The target is DNA polymerase V from Enterobacterales, possibly a single domain of it: MPRRNDIESAFRSAMHTAPGGKRTVTTADFVQELGRINWCCSLRTANHWIEMSVSIFSDITPDASENRTFVLSGRNGGH

The starting design is an 84-residue minibinder: SRLERKLKRLYFRVLDLVSELDEGYDMRGDYREVQRRFERLERQFRRLDRRGRLSPRMRRKLERLLEGIEDYKEIFERAERRAQ

A model of the two together, with the target as the first chain:
């Protein structure tokens, strides 16, 4: 399993900038980046990590799918 | 909540232990402490839940924390078996 810093780097690599400058991450894109650093983790585990590590992101997913979309809450400081 | 903070601390501690074990450090003593702490916190959660002291939202948060810690504990145990 990669170190915490490498996991954080993978999360940053999964970030996209949407129109309007908002930063978003999908769970599937995060899992893809984790795979590139040799951690084949489930969507469930990736969602746990996001929820625990990056509380300044808000889940804006309109349904109950495991592939979540998170957006950075712009005015709150972050990691 | 205090229990939430303690569980978050434990979550990241187990993640760090797995990483250190993969680097070749002997983390068995640290892991036993994590297991004892997890058992105490899990008992505390069950007591609060039985007494109706947890909102549905807080109950869900704590359940997800416990679940995440269990997942990393399993990863640690698999890695420890490989190192033997």
């Amino acid at each position: 399993m990669p170190r915490r810093n490498d996991i954080e780097s993978a999360f940053r690599s999964a970030m996209h900038t949407a129109p309007g400058g908002k930063r978003t991450v999908t769970t599937a894109d995060f899992v893809q980046e984790l795979g590139r650093i040799n951690w084949c983790c489930s969507l469930r585990t990736a969602n746990h990590w996001i929820e625990m590590s990056v509380s300044i992101f808000s889940d804006i997913t309109p349904d109950a799918s495991e592939n979540r979309t998170f957006v950075l809450s712009g005015r709150n400081g972050g990691h | 909540s205090r229990l939430e903070r303690k569980l978050k601390r434990l979550y990241f501690r187990v993640l760090d232990l797995v990483s250190e074990l993969d680097e070749g450090y002997d983390m068995r003593g640290d892991y036993r402490e994590v297991q004892r702490r997890f058992e105490r916190l899990e008992r505390q959660f069950r007591r609060l839940d039985r007494r109706g002291r947890l909102s549905p939202r807080m109950r869900r948060k704590l359940e997800r924390l416990l679940e995440g810690i269990e997942d990393y504990k399993e990863i640690f145990e698999r890695a420890e078996r490989r190192a033997q």

The site combines the target's N-terminal stretch (Met1 to Arg4, and Ile7), loop residue Trp39, and a helical surface from Arg44 to Ser53. The binder meets it with helix 1 and helix 3. Every structure and binding effect described here is computed by a predictive model, not measured. Each mutant is made from the best design so far, called the parent.

## Mutant 1

Q: Binder Arg64 forms a salt bridge with target Glu51, and its helix 3 neighbour Leu65 rests on target Met52. What follows from Arg64 to Phe with Leu65 to Tyr?

A: The mutant is predicted to bind more weakly, so the parent stays. No reliable complex emerges, and the effects of the two aromatic rings cannot be separated.

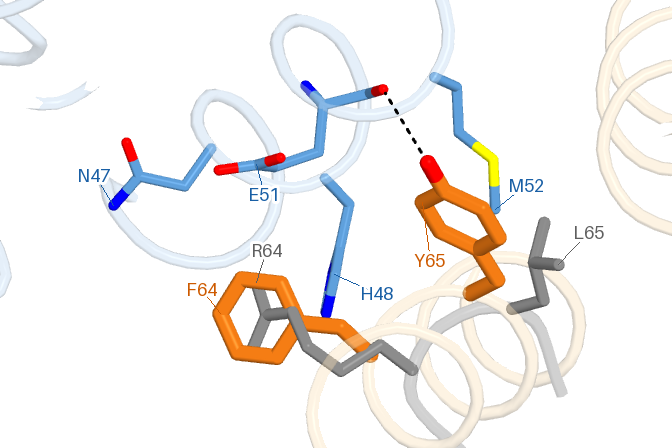
Arg64 to Phe and Leu65 to Tyr, with old side chains gray, new ones orange, and target Asn47, His48, Glu51 and Met52 blue. Dashes in these pictures mark polar contacts in a single prediction; a bond that most other predictions lack is treated as absent in the text.

## Mutant 2

Q: On binder helix 1, Val18 touches target Met1, while Glu20 has no lasting partner. How do Val18 to Ala and Glu20 to Asp fare?

A: They are predicted to be advantageous, and both enter the parent. Ala18 still touches Met1, binder Ser19 now lies against it too, and Asp20 pairs with target Arg3, although some contacts with target Arg4, His48 and Met52 fade. Shorter side chains may let the helix settle nearer the target's N-terminus.

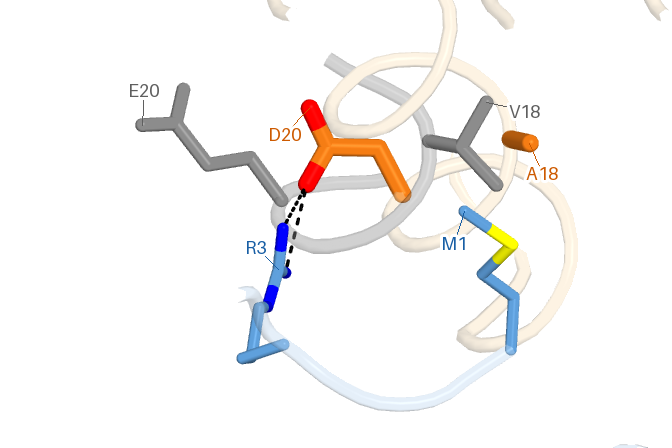
Val18 to Ala and Glu20 to Asp, with target Met1 and Arg3.

## Mutant 3

Q: Binder Ser19 hydrogen-bonds to the backbone of target Met1 and Pro2, and Asp20 pairs with target Arg3. What about Ser19 to Phe with Asp20 to Ala?

A: Much weaker binding is predicted, and the pair is dropped. The binder's placement becomes uncertain. Phenylalanine lacks serine's hydroxyl and may crowd the target backbone, though the lost charge could contribute.

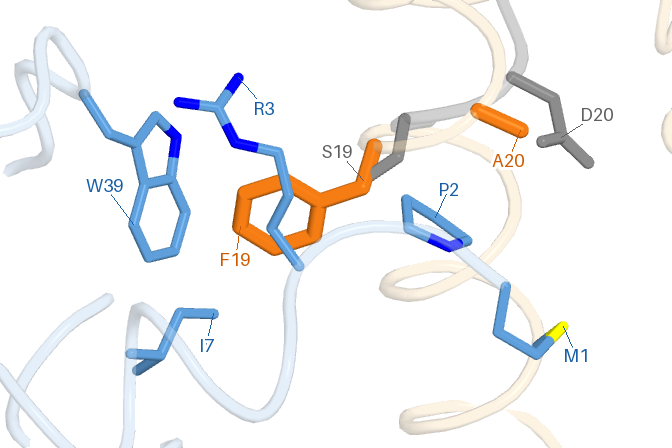
Ser19 to Phe and Asp20 to Ala, near target Met1, Pro2 and Arg3.

## Mutant 4

Q: Binder Ser19 holds the target's N-terminal backbone, while Gly68 on helix 3 grazes target His48 and Met52. What do Ser19 to Phe and Gly68 to Asp do?

A: They are predicted to be severely damaging and are discarded. Again no dependable arrangement appears. Phe19 is the shared suspect, but Asp68 also adds bulk and charge where space may be scarce.

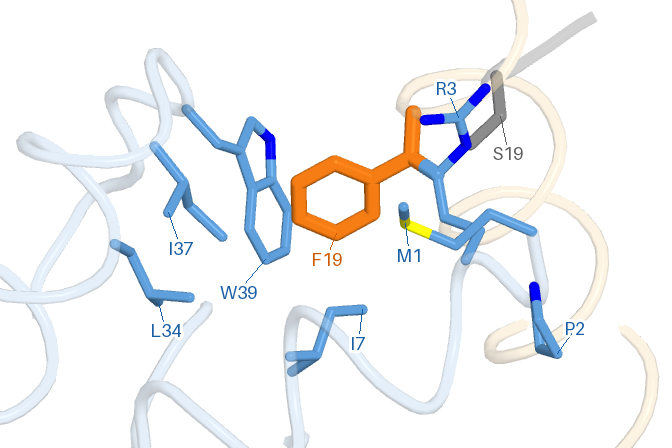
Ser19 to Phe, with target Met1, Pro2, Arg3 and Trp39.

## Mutant 5

Q: Binder Leu15 leans on target Met1, whose backbone binder Ser19 hydrogen-bonds. What comes of Leu15 to Gln with Ser19 to Ala?

A: The pair is predicted to be tolerated, without displacing the parent. Gln15 touches target Met1 and Ile7, Ala19 stays against Met1 and Arg3, and binder Phe12 regains target Met52. Small size may matter more at position 19 than hydrogen bonding.

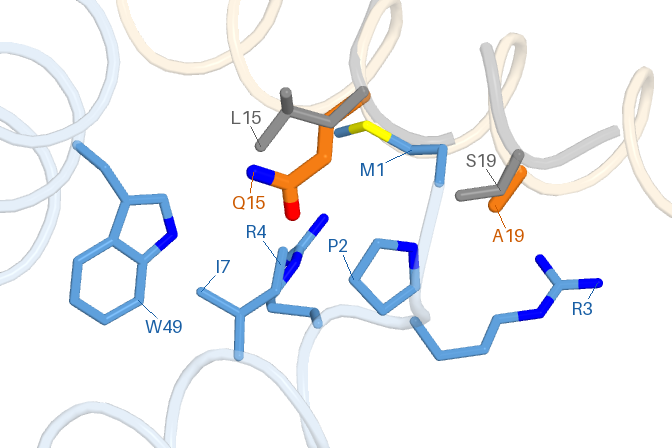
Leu15 to Gln and Ser19 to Ala, with target Met1, Arg3 and Ile7.

## Mutant 6

Q: Binder Ala18 sits against target Met1. How does Ala18 to Trp compare?

A: This mutant is predicted to bind more weakly, so alanine remains. The model cannot place the binder with confidence, perhaps because the indole ring has no room beside Met1.

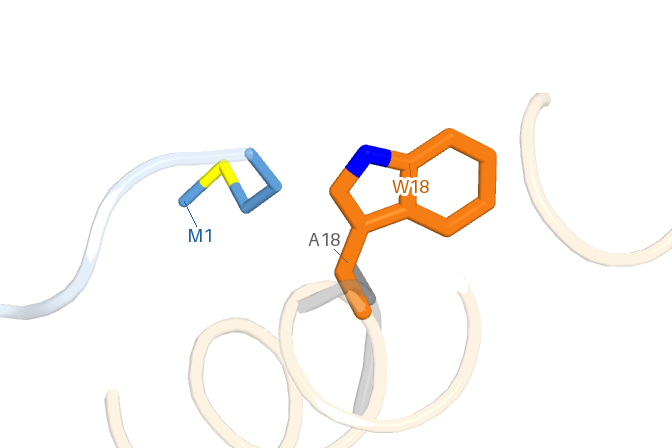
Ala18 to Trp, beside target Met1.

## Mutant 7

Q: Binder Arg64 pairs its charge with target Glu51. What is the effect of Arg64 to Tyr?

A: Predicted binding is about unchanged, and the parent keeps arginine. Tyr64 lies against target His48 and Glu51, while binder Lys8 and Phe12 reach target Met52. This packing may offset the missing salt bridge.

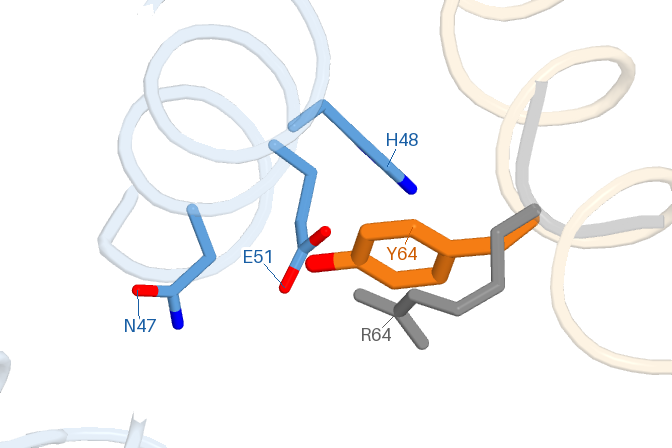
Arg64 to Tyr, with target Asn47, His48 and Glu51.

## Mutant 8

Q: At the same salt bridge to target Glu51, what does Arg64 to Asn do?

A: It is predicted to be damaging and is not kept. No well-defined complex results. Asparagine is neutral and short, so it probably offers neither arginine's ion pair nor tyrosine's broad surface.

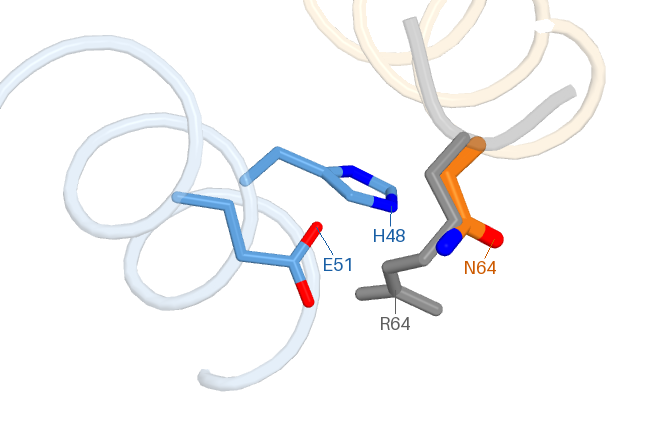
Arg64 to Asn, with target His48 and Glu51.

## Mutant 9

Q: On binder helix 1, Phe12 contacts target Arg4 and Ser53, and Asp16 brushes target Arg3. What follows from Phe12 to Trp with Asp16 to Gln?

A: The mutant is predicted to bind far more weakly, and the parent stands. With its position unresolved, contacts cannot explain why. An oversized ring or the loss of an acid near the target's arginines are both plausible.

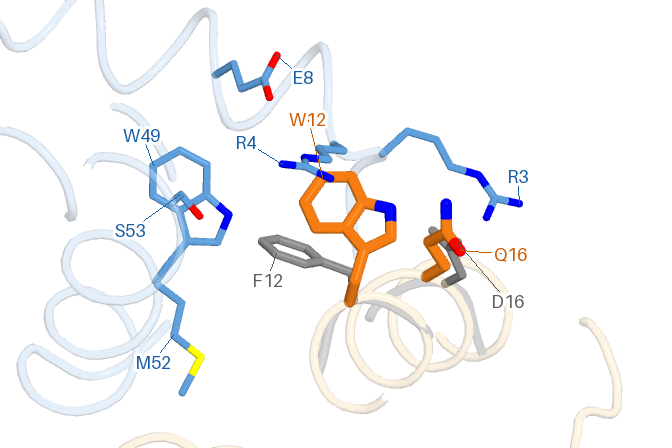
Phe12 to Trp and Asp16 to Gln, laid onto the parent's pose, with target Arg3, Arg4, Met52 and Ser53.

## Mutant 10

Q: Binder Leu65 rests on target Met52. How does Leu65 to His fare?

A: It is predicted to bind far more tightly and becomes the parent. His65 keeps the Met52 contact, joined by binder Lys8 and Phe12. Binder Asp16 gains a backbone hydrogen bond with target Arg3, while Asp71 loses its hydrogen bond to target His48. A compact, flat ring may suit the methionine sulfur and let helix 1 close around it.

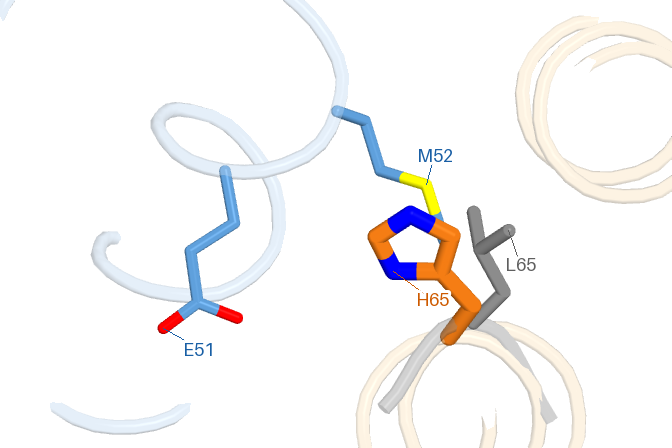
Leu65 to His, with target Glu51 and Met52.

## Mutant 11

Q: Asp71, on binder helix 3, forms a salt bridge with target Arg44. What about Asp71 to Trp?

A: This replacement is predicted to be highly damaging, so aspartate stays. Trp71 touches target Thr45 instead, which apparently cannot make up for the charge pair.

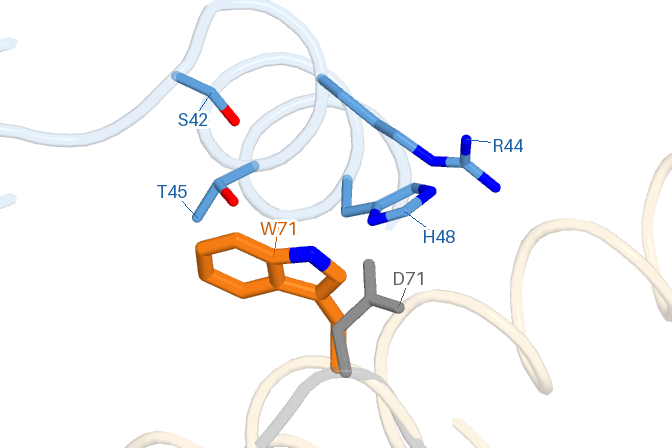
Asp71 to Trp, with target Arg44, Thr45 and His48.

## Mutant 12

Q: On binder helix 3, Lys61 has no regular partner, and Tyr72 only skims target Met1, Trp39 and Thr45. What do Lys61 to Arg and Tyr72 to Met bring?

A: Tighter binding is predicted, and both are carried forward. Met72 nestles against Met1 and Trp39, while Arg61 still lacks a partner. Binder Leu15 gains target Ile7, and Asp71 gains target Thr45 and His48, though hydrogen bonds from binder Tyr11 and Asp16 go. Flexible methionine may fit better than a rigid ring, but neither replacement is tested alone.

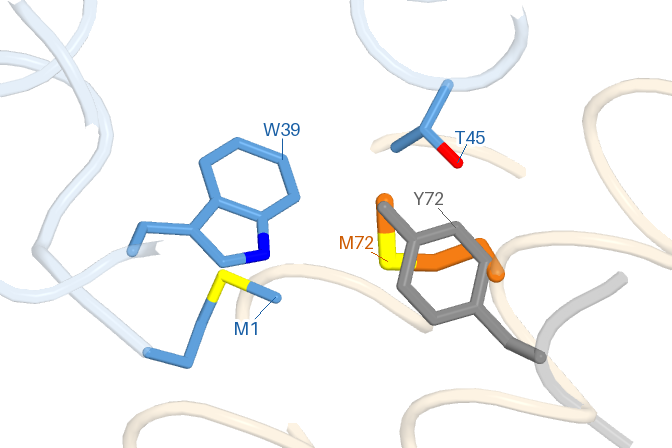
Tyr72 to Met, with target Met1, Trp39 and Thr45.

## Mutant 13

Q: Binder Asp20 pairs with target Arg3. What happens with Asp20 to Ala alone?

A: It is predicted to be tolerated, and the parent is retained. The salt bridge disappears, but binder Glu23 also pairs with Arg3 and may suffice. This points toward Phe19 as the problem in mutant 3, although the parent differs.

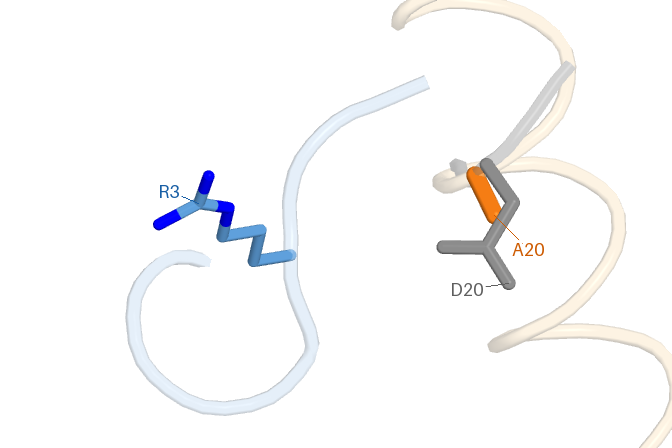
Asp20 to Ala, beside target Arg3.

## Mutant 14

Q: Binder Ala18 touches target Met1, and His65 touches target Met52. What comes of Ala18 to Leu with His65 to Trp?

A: The mutant is predicted to bind much more weakly and is set aside. No trustworthy placement is found. Both replacements add bulk against a methionine, so either could cause crowding.

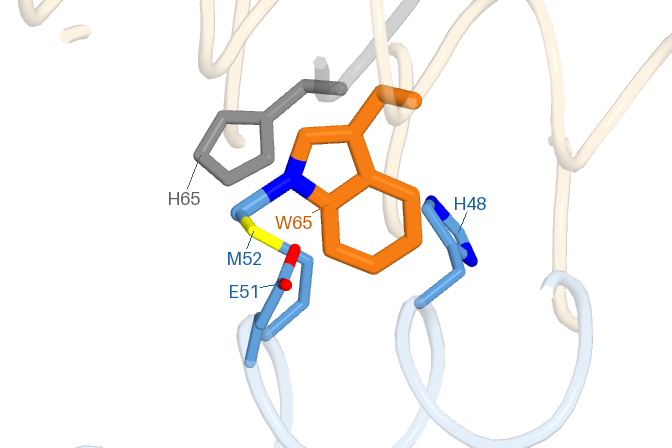
His65 to Trp, with target His48, Glu51 and Met52.

## Mutant 15

Q: Asp20 and Glu23 on binder helix 1 both pair with target Arg3. How do Asp20 to Trp and Glu23 to Tyr fare?

A: Together they are predicted to be very damaging, and neither is kept. Tyr23 lies against Arg3, Trp20 finds no partner, and binder Ala18 and Ser19 lose contacts with the target's N-terminus. Arg3 probably needs a nearby acid, though the added bulk may also interfere.

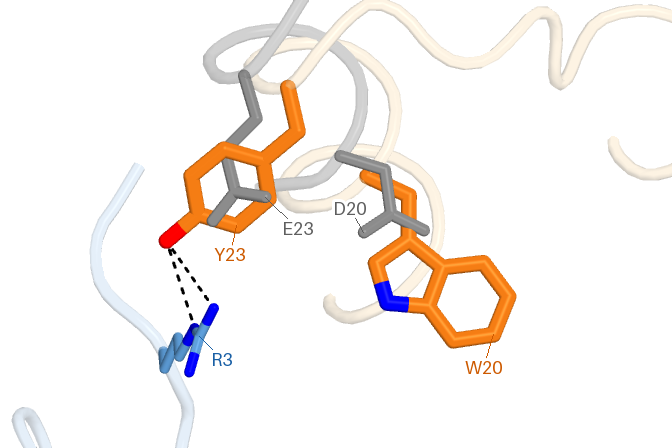
Asp20 to Trp and Glu23 to Tyr, beside target Arg3.

## Mutant 16

Q: Binder Glu23 forms a salt bridge with target Arg3. What does Glu23 to Asp do?

A: It is predicted to be neutral, and glutamate stays. Asp23 preserves the bridge, suggesting that charge matters more here than length.

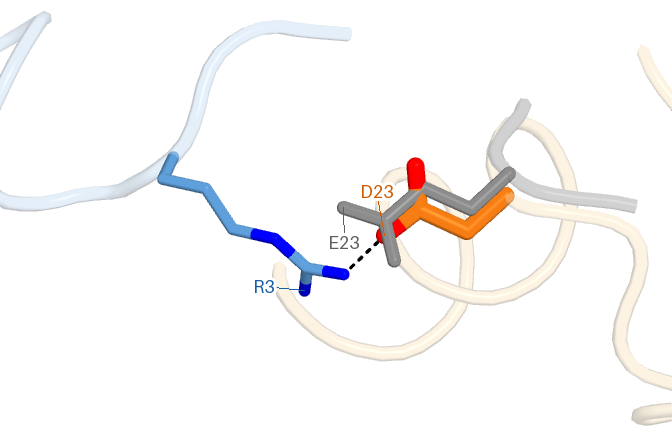
Glu23 to Asp, beside target Arg3.

## Mutant 17

Q: Tyr11 on binder helix 1 covers target Trp49 and Met52, and binder His65 also meets Met52. What follows from Tyr11 to Ile with His65 to Leu?

A: Far weaker binding is predicted, leaving the parent in place. The modelled complex is unreliable. Reversing the replacement from mutant 10 could account for this, so the cost of losing the tyrosine ring is unknown.

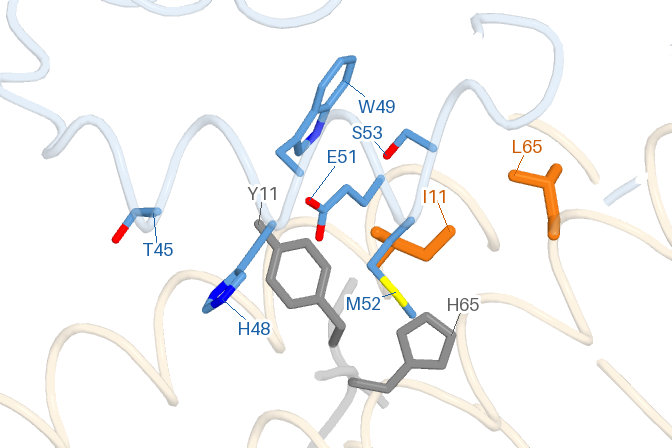
Tyr11 to Ile and His65 to Leu, with target His48, Trp49 and Met52.

## The resulting design

The best design is mutant 12: SRLERKLKRLYFRVLDLASDLDEGYDMRGDYREVQRRFERLERQFRRLDRRGRLSPRMRRRLERHLEGIEDMKEIFERAERRAQ

It carries Val18 to Ala, Glu20 to Asp, Lys61 to Arg, Leu65 to His and Tyr72 to Met. Its interface is modelled with confidence, and it is predicted to bind far more tightly than the start.

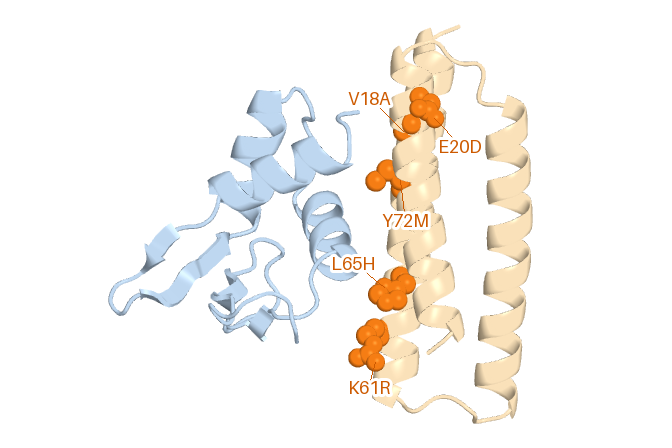
The final complex, with the target pale blue, the binder pale orange, and side chains that differ from the start as orange spheres.

## What this target wants

The predictions favor a binder that surrounds two target methionines. Met52 is enclosed by binder Lys8, Tyr11, Phe12 and His65, with histidine at 65 the clearest single gain. Met1 is met by small residues at binder positions 18 and 19, a hydrogen bond from Asp22 to its backbone, and Met72, which also reaches target Trp39.

Around these patches, the predictions favor complementary charge: an acid at binder position 71 for target Arg44, and Glu or Asp at 23 for target Arg3, which appears to make the acid at 20 optional. Position 64, facing target Glu51, accepts arginine or tyrosine.

They disfavor tryptophan at 18 or 71 and asparagine at 64. On the weaker evidence of paired replacements, they also disfavor phenylalanine at 19, larger rings at 12 or 65, and exchanging both acids at 20 and 23 for aromatics.